Editing a nanobody against a bacterial DUF4186 domain-containing protein

The surface that the nanobody covered on this bacterial DUF4186 domain-containing protein combined a helical face, neighboring loops and the C-terminal tail.

Target sequence: MRDLDAVFDALANSAFRRRFALGVREGRYLRERGMETVVAQAHELIARRLAPQAPLNDGKQTPFRGHPVFIAQHATATCCRTCLAKWHGIAAGKVLDDAERQHVVAAIERWLRAQPMPPAAETKDNPQRELPF

Starting nanobody (VHH) sequence: EVQLLESGGGLVQPGGSLRLSCAASGRTSGILIMAWFRQAPGKERELVSEIHRGGSTNYADSVKGRFTISRDNSKNTLYLQMNSLKPEDTAVYYCNALAFSGPRLSDYWGQGTLVTVSS

Backbone model:
Amino acid sequence: MRDLDAVFDALANSAFRRRFALGVREGRYLRERGMETVVAQAHELIARRLAPQAPLNDGKQTPFRGHPVFIAQHATATCCRTCLAKWHGIAAGKVLDDAERQHVVAAIERWLRAQPMPPAAETKDNPQRELPF
Amino acid sequence: EVQLLESGGGLVQPGGSLRLSCAASGRTSGILIMAWFRQAPGKERELVSEIHRGGSTNYADSVKGRFTISRDNSKNTLYLQMNSLKPEDTAVYYCNALAFSGPRLSDYWGQGTLVTVSS
């Protein structure tokens, strides 16, 4: 498993990975729910969707929008098992262990903490506004 | 709690079309991903298609180009348009929602709707 500082140095040299930034909706979600909650959500999403030995539709499973963790996964190359092997030195073909899951979430959290805060929310806060699905 | 109710299954000839619907109710504000799964007799449940809150979609290779997932957010309803149906598409189709309540992620499932593709 590669050192996280080395991973972030490599990511800084990738044109594709550098392009990711939180959108307004994802940034608002992060501000409103708080980093602690979103990091807990990252643990849940990683355990469910990335940690399995053969994740469903691997390589195409992580959306590009809809949750700040999804964007962070693309930015940190934690979006699929092929990316984990290439960028993080985490072997495919096995379930992620606790240390590997913690490493993935640490990369996500580090990226999220480095993002600029979006402008304050619009007026007319409606609990349903964010989530008619 | 999220409740899911599927409809639109039935018997159809090969080459025909069906449209499945899934109405979501309850605490739908936390839904992140909605999906269609299917389970044929003697087989494991498999992902057919999913749609994410941000609007992106994903399809199993076996249905790509023939099935279209969509949603109507004003009705909290998920659709699956199934065209060019084949006998291999015969299965019980399940609606699924993946939703956060605070930090916790939960799966919710409908009861399923049967699709039979046969002459």

On the target, the helical part included Gln41, Glu44, Leu45, Arg48, Arg49 and Phe70. The loops supplied residues between Leu56 and His67, and the tail ended in Leu131, Pro132 and Phe133. Numbering is sequential along each chain and follows no antibody scheme. All edits were in the nanobody, mostly in its binding loops, CDR1 to CDR3, and each mutant was built from and compared with the best design so far. Every structure and outcome here was computed by a predictive model, not measured.

1. The edit p.Thr28Ile replaced a CDR1 threonine that had no steady contact with the target. It was computed to be highly unfavorable, and the model could no longer place the nanobody with confidence. The contacts did not explain this, though the small polar residue may have helped shape CDR1.

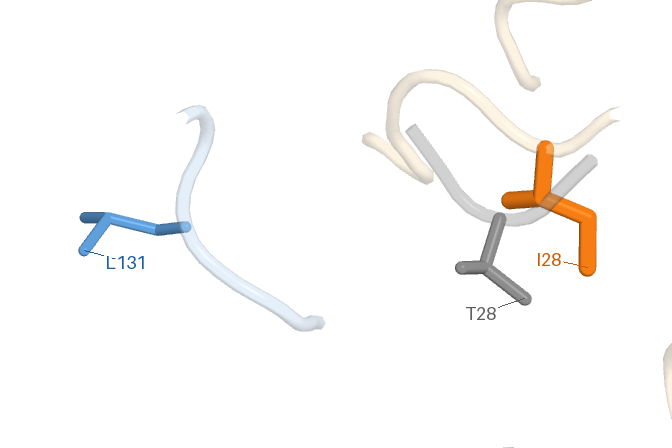
The p.Thr28Ile site with target Leu131; in all close-ups, the old side chain is gray, the new one orange and the target's residues blue. The close-ups each come from a single predicted structure, whose polar contacts are dashed; only those that persist from model to model count as bonds in the text.

2. In p.Leu98Thr/p.Asp107Asn, both edits lay in CDR3. Leu98 had grazed target Arg48 and Arg49, while Asp107 had formed a salt bridge with Arg48. The modelled interaction got weaker. Thr98 only brushed target Arg48, Asn107 hydrogen-bonded to it, and binder Leu105 lost its backbone hydrogen bond to target Glu44. Losing the charge pair was a plausible cause, but the edits were not separated.

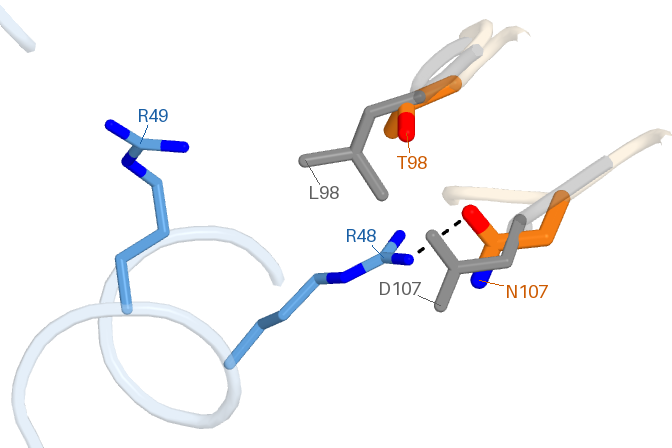
The edits p.Leu98Thr/p.Asp107Asn with target Arg48 and Arg49.

3. Next, p.Phe100His changed a CDR3 ring that had rested against target Gln41, Leu45 and His67. This mutant was far less likely to bind, by the model, and its placement was uncertain. Histidine is smaller and more polar than phenylalanine, so it probably suited this partly hydrophobic patch poorly.

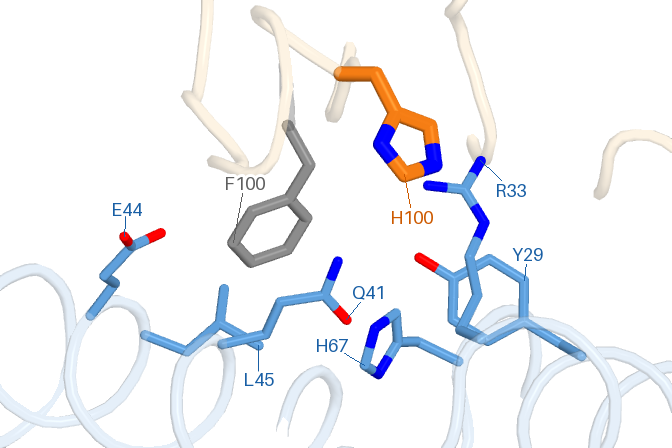
The p.Phe100His site with target residues including Gln41, Leu45 and His67.

4. With p.Leu98Gln, the CDR3 leucine that had skimmed target Arg48 and Arg49 was changed alone. The edit was predicted to boost binding and was carried forward. Gln98 hydrogen-bonded to target Arg48. Its amide oxygen can accept a hydrogen bond from arginine, which likely made it a better neighbor than leucine's hydrocarbon tip.

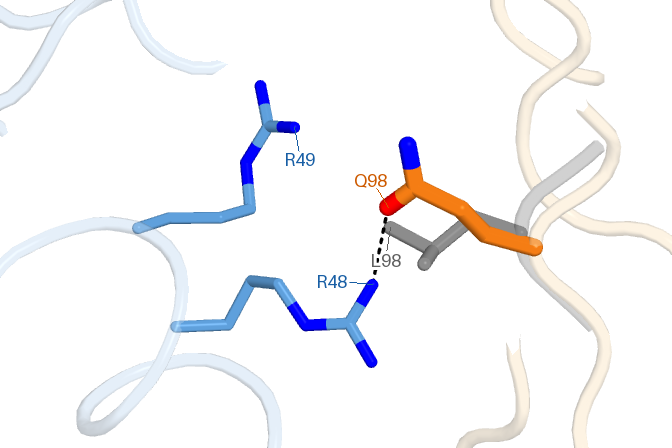
The edit p.Leu98Gln with target Arg48 and Arg49.

5. The pair p.Gly54Lys/p.Phe100Leu altered a CDR2 glycine whose backbone had hydrogen-bonded to target Arg65, and the CDR3 ring lying on target Gln41, Leu45 and His67. It was predicted to destabilize the complex severely. No reliable arrangement of the chains emerged. Lysine might have restricted the backbone or repelled target Arg65, and leucine lacks a flat aromatic face, so either edit could have been responsible.

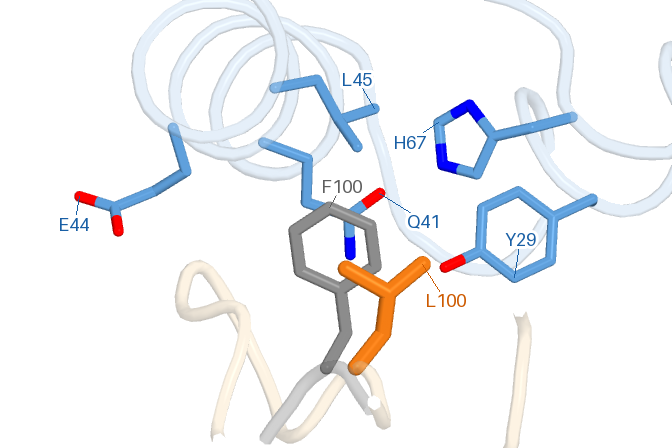
The p.Phe100Leu site with target residues including Gln41, Leu45 and His67.

6. In p.Arg53Thr/p.Phe100Tyr, the CDR2 arginine had leaned on target Phe133, and Phe100 had again contacted target Gln41, Leu45 and His67. The modelled interaction got much weaker, leaving the docking in doubt. Tyrosine's added hydroxyl may have been hard to accommodate, although the threonine's share of the loss was unknown.

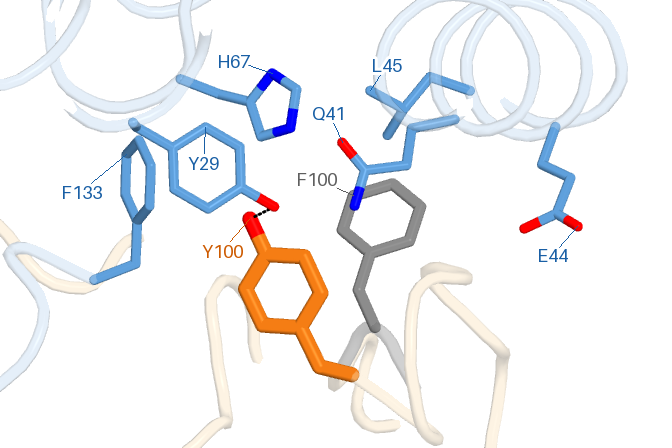
The p.Phe100Tyr site with target residues including Gln41, Leu45, His67 and Phe133.

7. Both edits of p.Arg53Ile/p.Tyr59Val fell in CDR2, where Arg53 had lain against target Phe133 and Tyr59 had made no lasting contact. The pair was computed to be favorable, and both were kept. Ile53 packed against target Gly66, Leu131 and Phe133, while Val59 grazed target Asn57. Binder Ile33 and Asn58 also gained packing with target Arg49 and Asn57, respectively. Isoleucine seemed compatible with the hydrophobic tail, but neither edit could be credited alone.

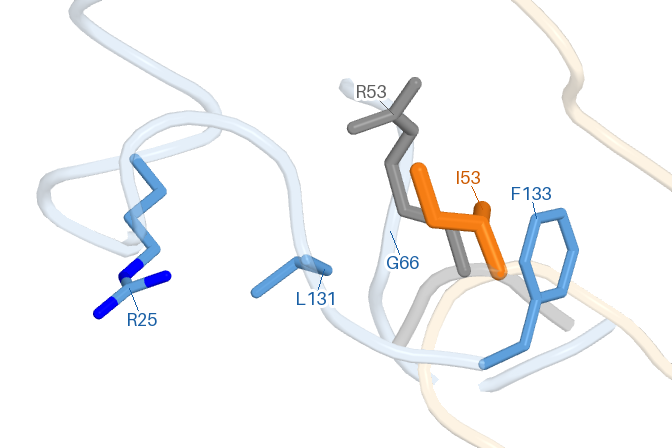
The edit p.Arg53Ile with target residues including Gly66, Leu131 and Phe133.

8. The edit p.His52Phe replaced a CDR2 histidine that had hydrogen-bonded to target Arg49 and touched target Pro63. By the model, the mutant was more likely to bind, and it became the best design so far. Phe52 nestled against target Arg49, Pro63 and Phe70. A nonpolar ring can pack well with proline, another ring or the flat end of arginine, which apparently outweighed the lost hydrogen bond.

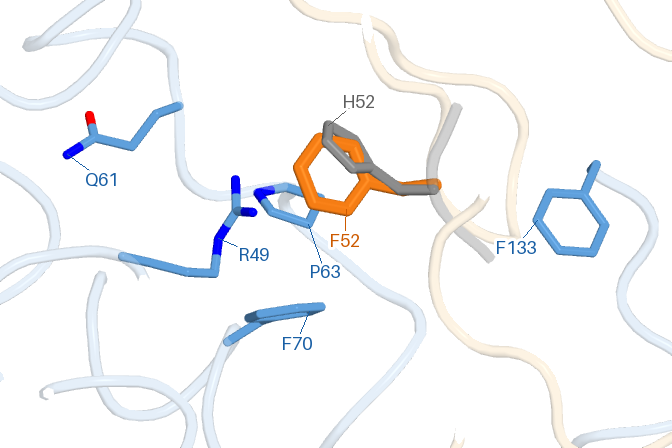
The edit p.His52Phe with target residues including Arg49, Pro63 and Phe70.

9. In p.Glu50Asp, the old CDR2 glutamate had held a salt bridge with target Arg49. The edit was predicted to diminish binding. Asp50 made only glancing contact with that arginine. Aspartate keeps the charge but is one carbon shorter, so it probably reached its partner less easily.

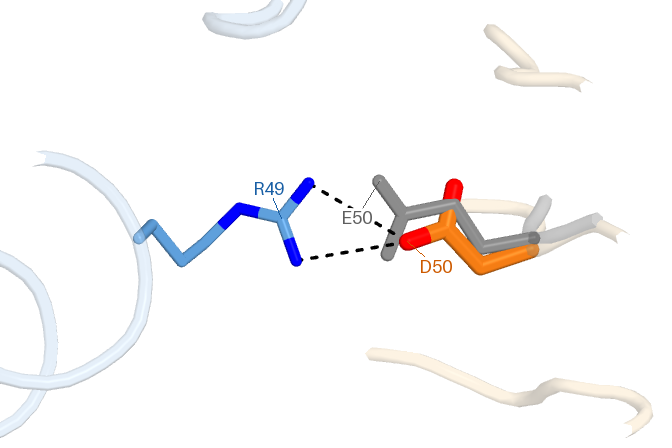
The edit p.Glu50Asp with target Arg49.

10. The CDR3 pair p.Phe100Asn/p.Pro103Trp replaced the ring on target Gln41, Leu45 and His67 and a proline that had lightly touched target Thr37, Ala40, Gln41 and Glu44. The result was computed to be strongly unfavorable. Asn100 hydrogen-bonded to target Tyr29 and Gln41, Trp103 packed against target Thr37 and Ala40, and binder Arg104 gained a salt bridge with target Glu44. However, binder Leu32 left target Phe70, and binder Gly54 and Gly102 lost backbone hydrogen bonds to target Pro132 and Gln41, respectively. The new contacts apparently could not replace the old fit, whichever edit had disturbed it.

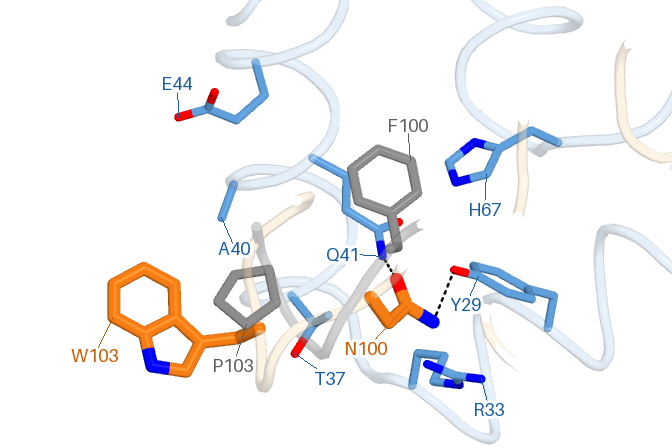
The edits p.Phe100Asn/p.Pro103Trp with target residues including Tyr29, Thr37, Ala40 and Gln41.

11. In p.Leu32Lys/p.Glu50Asp, the CDR1 leucine had packed against target His67 and Phe70, and the CDR2 glutamate had paired with target Arg49. Predicted binding was greatly diminished. Lys32 lay against target Tyr29 instead, Asp50 did form the salt bridge this time, and binder Leu105 lost its backbone hydrogen bond to target Glu44. Since p.Glu50Asp alone had cost less, the lysine probably added harm by giving up hydrophobic packing.

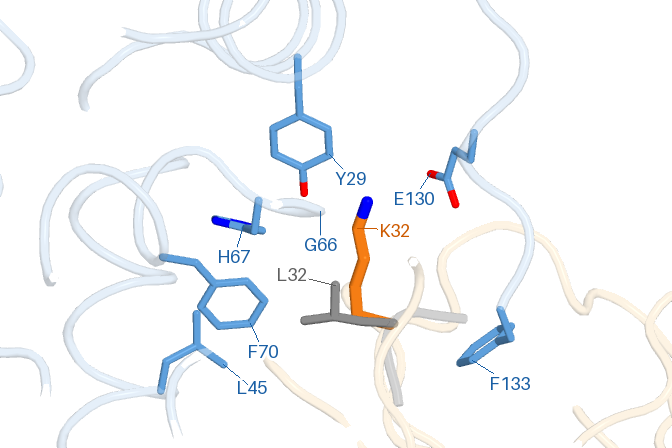
The edit p.Leu32Lys with target residues including Tyr29, His67 and Phe70.

12. The edit p.Ile53Asn changed the CDR2 residue resting on target Gly66, Leu131 and Phe133. The modelled interaction stayed about as strong, and Ile53 was retained. Asn53 packed against target Gly66 and hydrogen-bonded to its backbone, while binder Gly54 lost its backbone bond to target Pro132. The new polar contact may have offset the lost contacts with the tail.

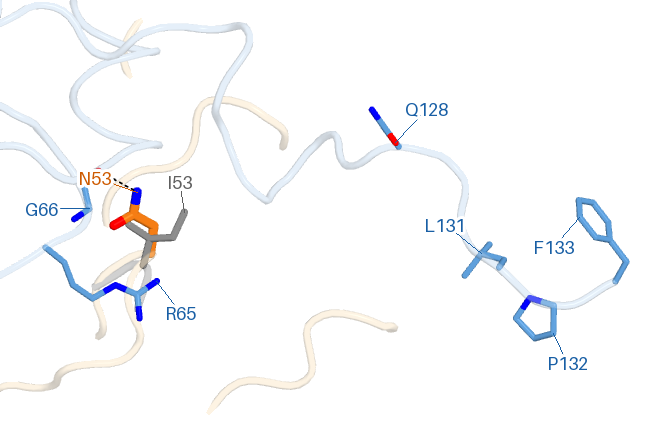
The edit p.Ile53Asn with target residues including Gly66, Leu131, Pro132 and Phe133.

13. With p.Gln98Ile, the edit fell on the CDR3 glutamine that had hydrogen-bonded to target Arg48. It was predicted to destabilize the complex. Ile98 hardly reached that arginine, and binder Ile53, Gly54 and Phe100 lost contacts with target Leu131, Pro132 and His67, respectively. As with leucine earlier, the likely shortcoming was a side chain unable to accept a hydrogen bond.

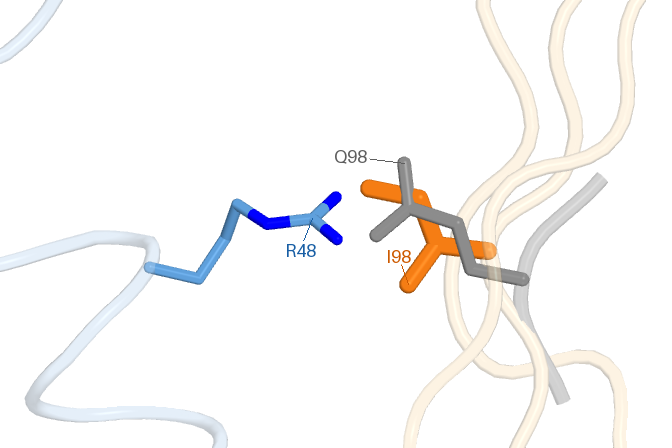
The edit p.Gln98Ile with target Arg48.

14. In p.Ile33Thr, the CDR1 isoleucine had been only in light contact with target Arg49 and Phe133. The model made this mutant much less likely to bind. Thr33 still brushed target Phe133, but binder Gly54 and Gln98 lost their hydrogen bonds to target Pro132 and Arg48, and binder Phe100 left target His67. Such scattered losses suggested that isoleucine's hydrophobic bulk had supported the surrounding loops.

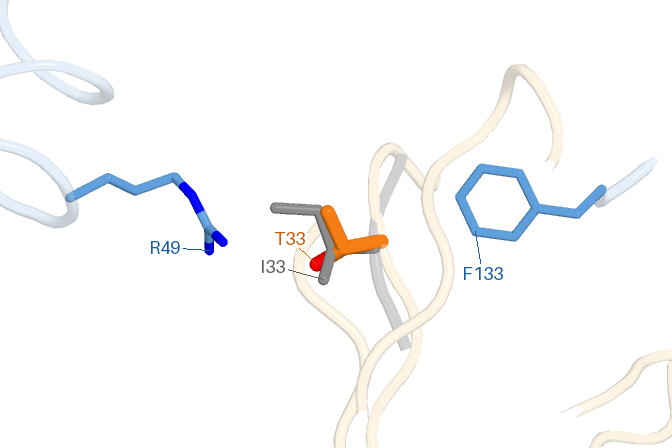
The edit p.Ile33Thr with target Arg49 and Phe133.

15. The pair p.Ile33Asn/p.Pro103Asp changed the CDR1 residue grazing target Arg49 and Phe133, and the CDR3 proline skimming target Thr37, Ala40, Gln41 and Glu44. The modelled interaction got far weaker. Asn33 had no steady target contact, and Asp103 rested on target Ala40. Binder Gln98, Phe100 and Leu105 lost contacts with target Arg48, His67 and Glu44, respectively. This resembled the previous polar replacement of Ile33, though an acid near target Glu44 could also have contributed.

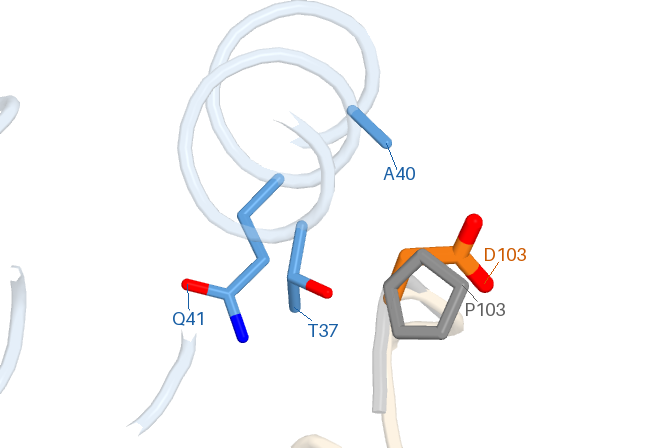
The edit p.Pro103Asp with target Thr37, Ala40 and Gln41.

16. The edit p.Ile53Arg restored the original CDR2 residue where isoleucine had contacted target Gly66, Leu131 and Phe133. It was computed to be roughly neutral and was not adopted. Arg53 packed against target Leu131 and Phe133, presumably using its long hydrocarbon stem. Isoleucine therefore held no clear advantage in this background.

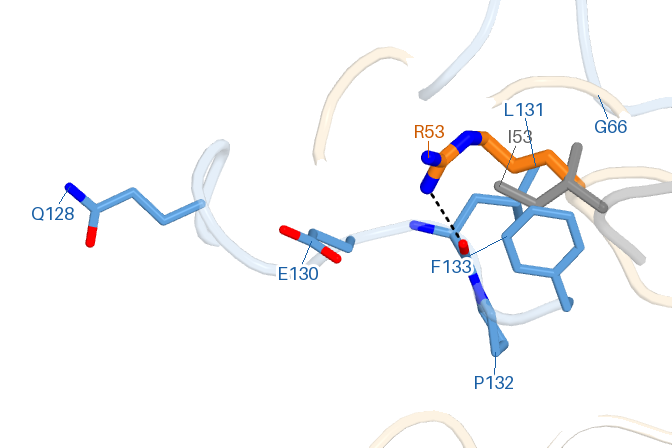
The edit p.Ile53Arg with target residues including Gly66, Leu131 and Phe133.

17. In p.Ile53Asn/p.Val59Tyr, both in CDR2, Ile53 had sat against target Gly66, Leu131 and Phe133, while Val59 had no steady contact by this stage. Predicted binding was essentially unchanged, and the best design so far stood. Asn53 again hydrogen-bonded to the backbone of target Gly66, binder Gly54 lost its bond to target Pro132, and Tyr59 brushed target Leu56. Both positions appeared tolerant, leaving the earlier gain from p.Arg53Ile/p.Tyr59Val without a clear explanation.

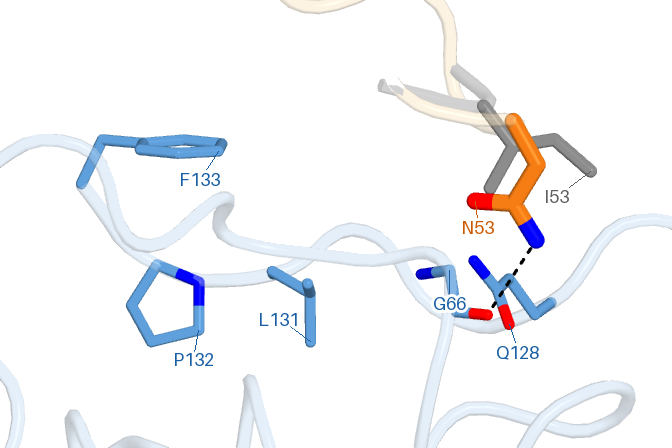
The edit p.Ile53Asn with target residues including Gly66, Leu131, Pro132 and Phe133.

The best design overall came from mutant 8 and carried p.His52Phe/p.Arg53Ile/p.Tyr59Val/p.Leu98Gln. By the model, it was far more likely to bind than the starting nanobody, and its interface was predicted with confidence.

Final sequence: EVQLLESGGGLVQPGGSLRLSCAASGRTSGILIMAWFRQAPGKERELVSEIFIGGSTNVADSVKGRFTISRDNSKNTLYLQMNSLKPEDTAVYYCNAQAFSGPRLSDYWGQGTLVTVSS

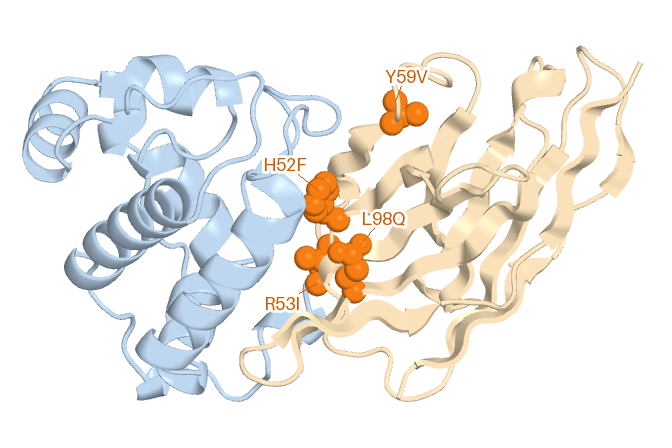
The whole final complex, with the target pale blue, the binder pale orange and side chains that differ from the start as orange spheres.

For this target, the predictions favored acidic or hydrogen-bonding partners for its helical arginines: binder Glu50 for target Arg49, and binder Gln98 and Asp107 for target Arg48. Alongside these, they favored nonpolar rings, with binder Phe52 against target Arg49, Pro63 and Phe70, and binder Phe100 against target Gln41, Leu45 and His67. Hydrophobic residues were also preferred at binder positions 32 and 33. Binder Ile31, Met34 and Ile51 packed against target Phe133 in the final model, but were never varied. Binder position 53 accepted isoleucine, arginine or asparagine, and position 59 accepted valine or tyrosine.

The predictions argued against shortening binder Glu50, placing a hydrophobic residue at position 98, making position 33 polar or putting isoleucine at position 28. Every mutant lacking binder Phe100 fared much worse, although only histidine was tested alone. The cautions against charging binder Leu32, neutralizing Asp107 or replacing Gly54 or Pro103 were less certain, because those edits came only in pairs.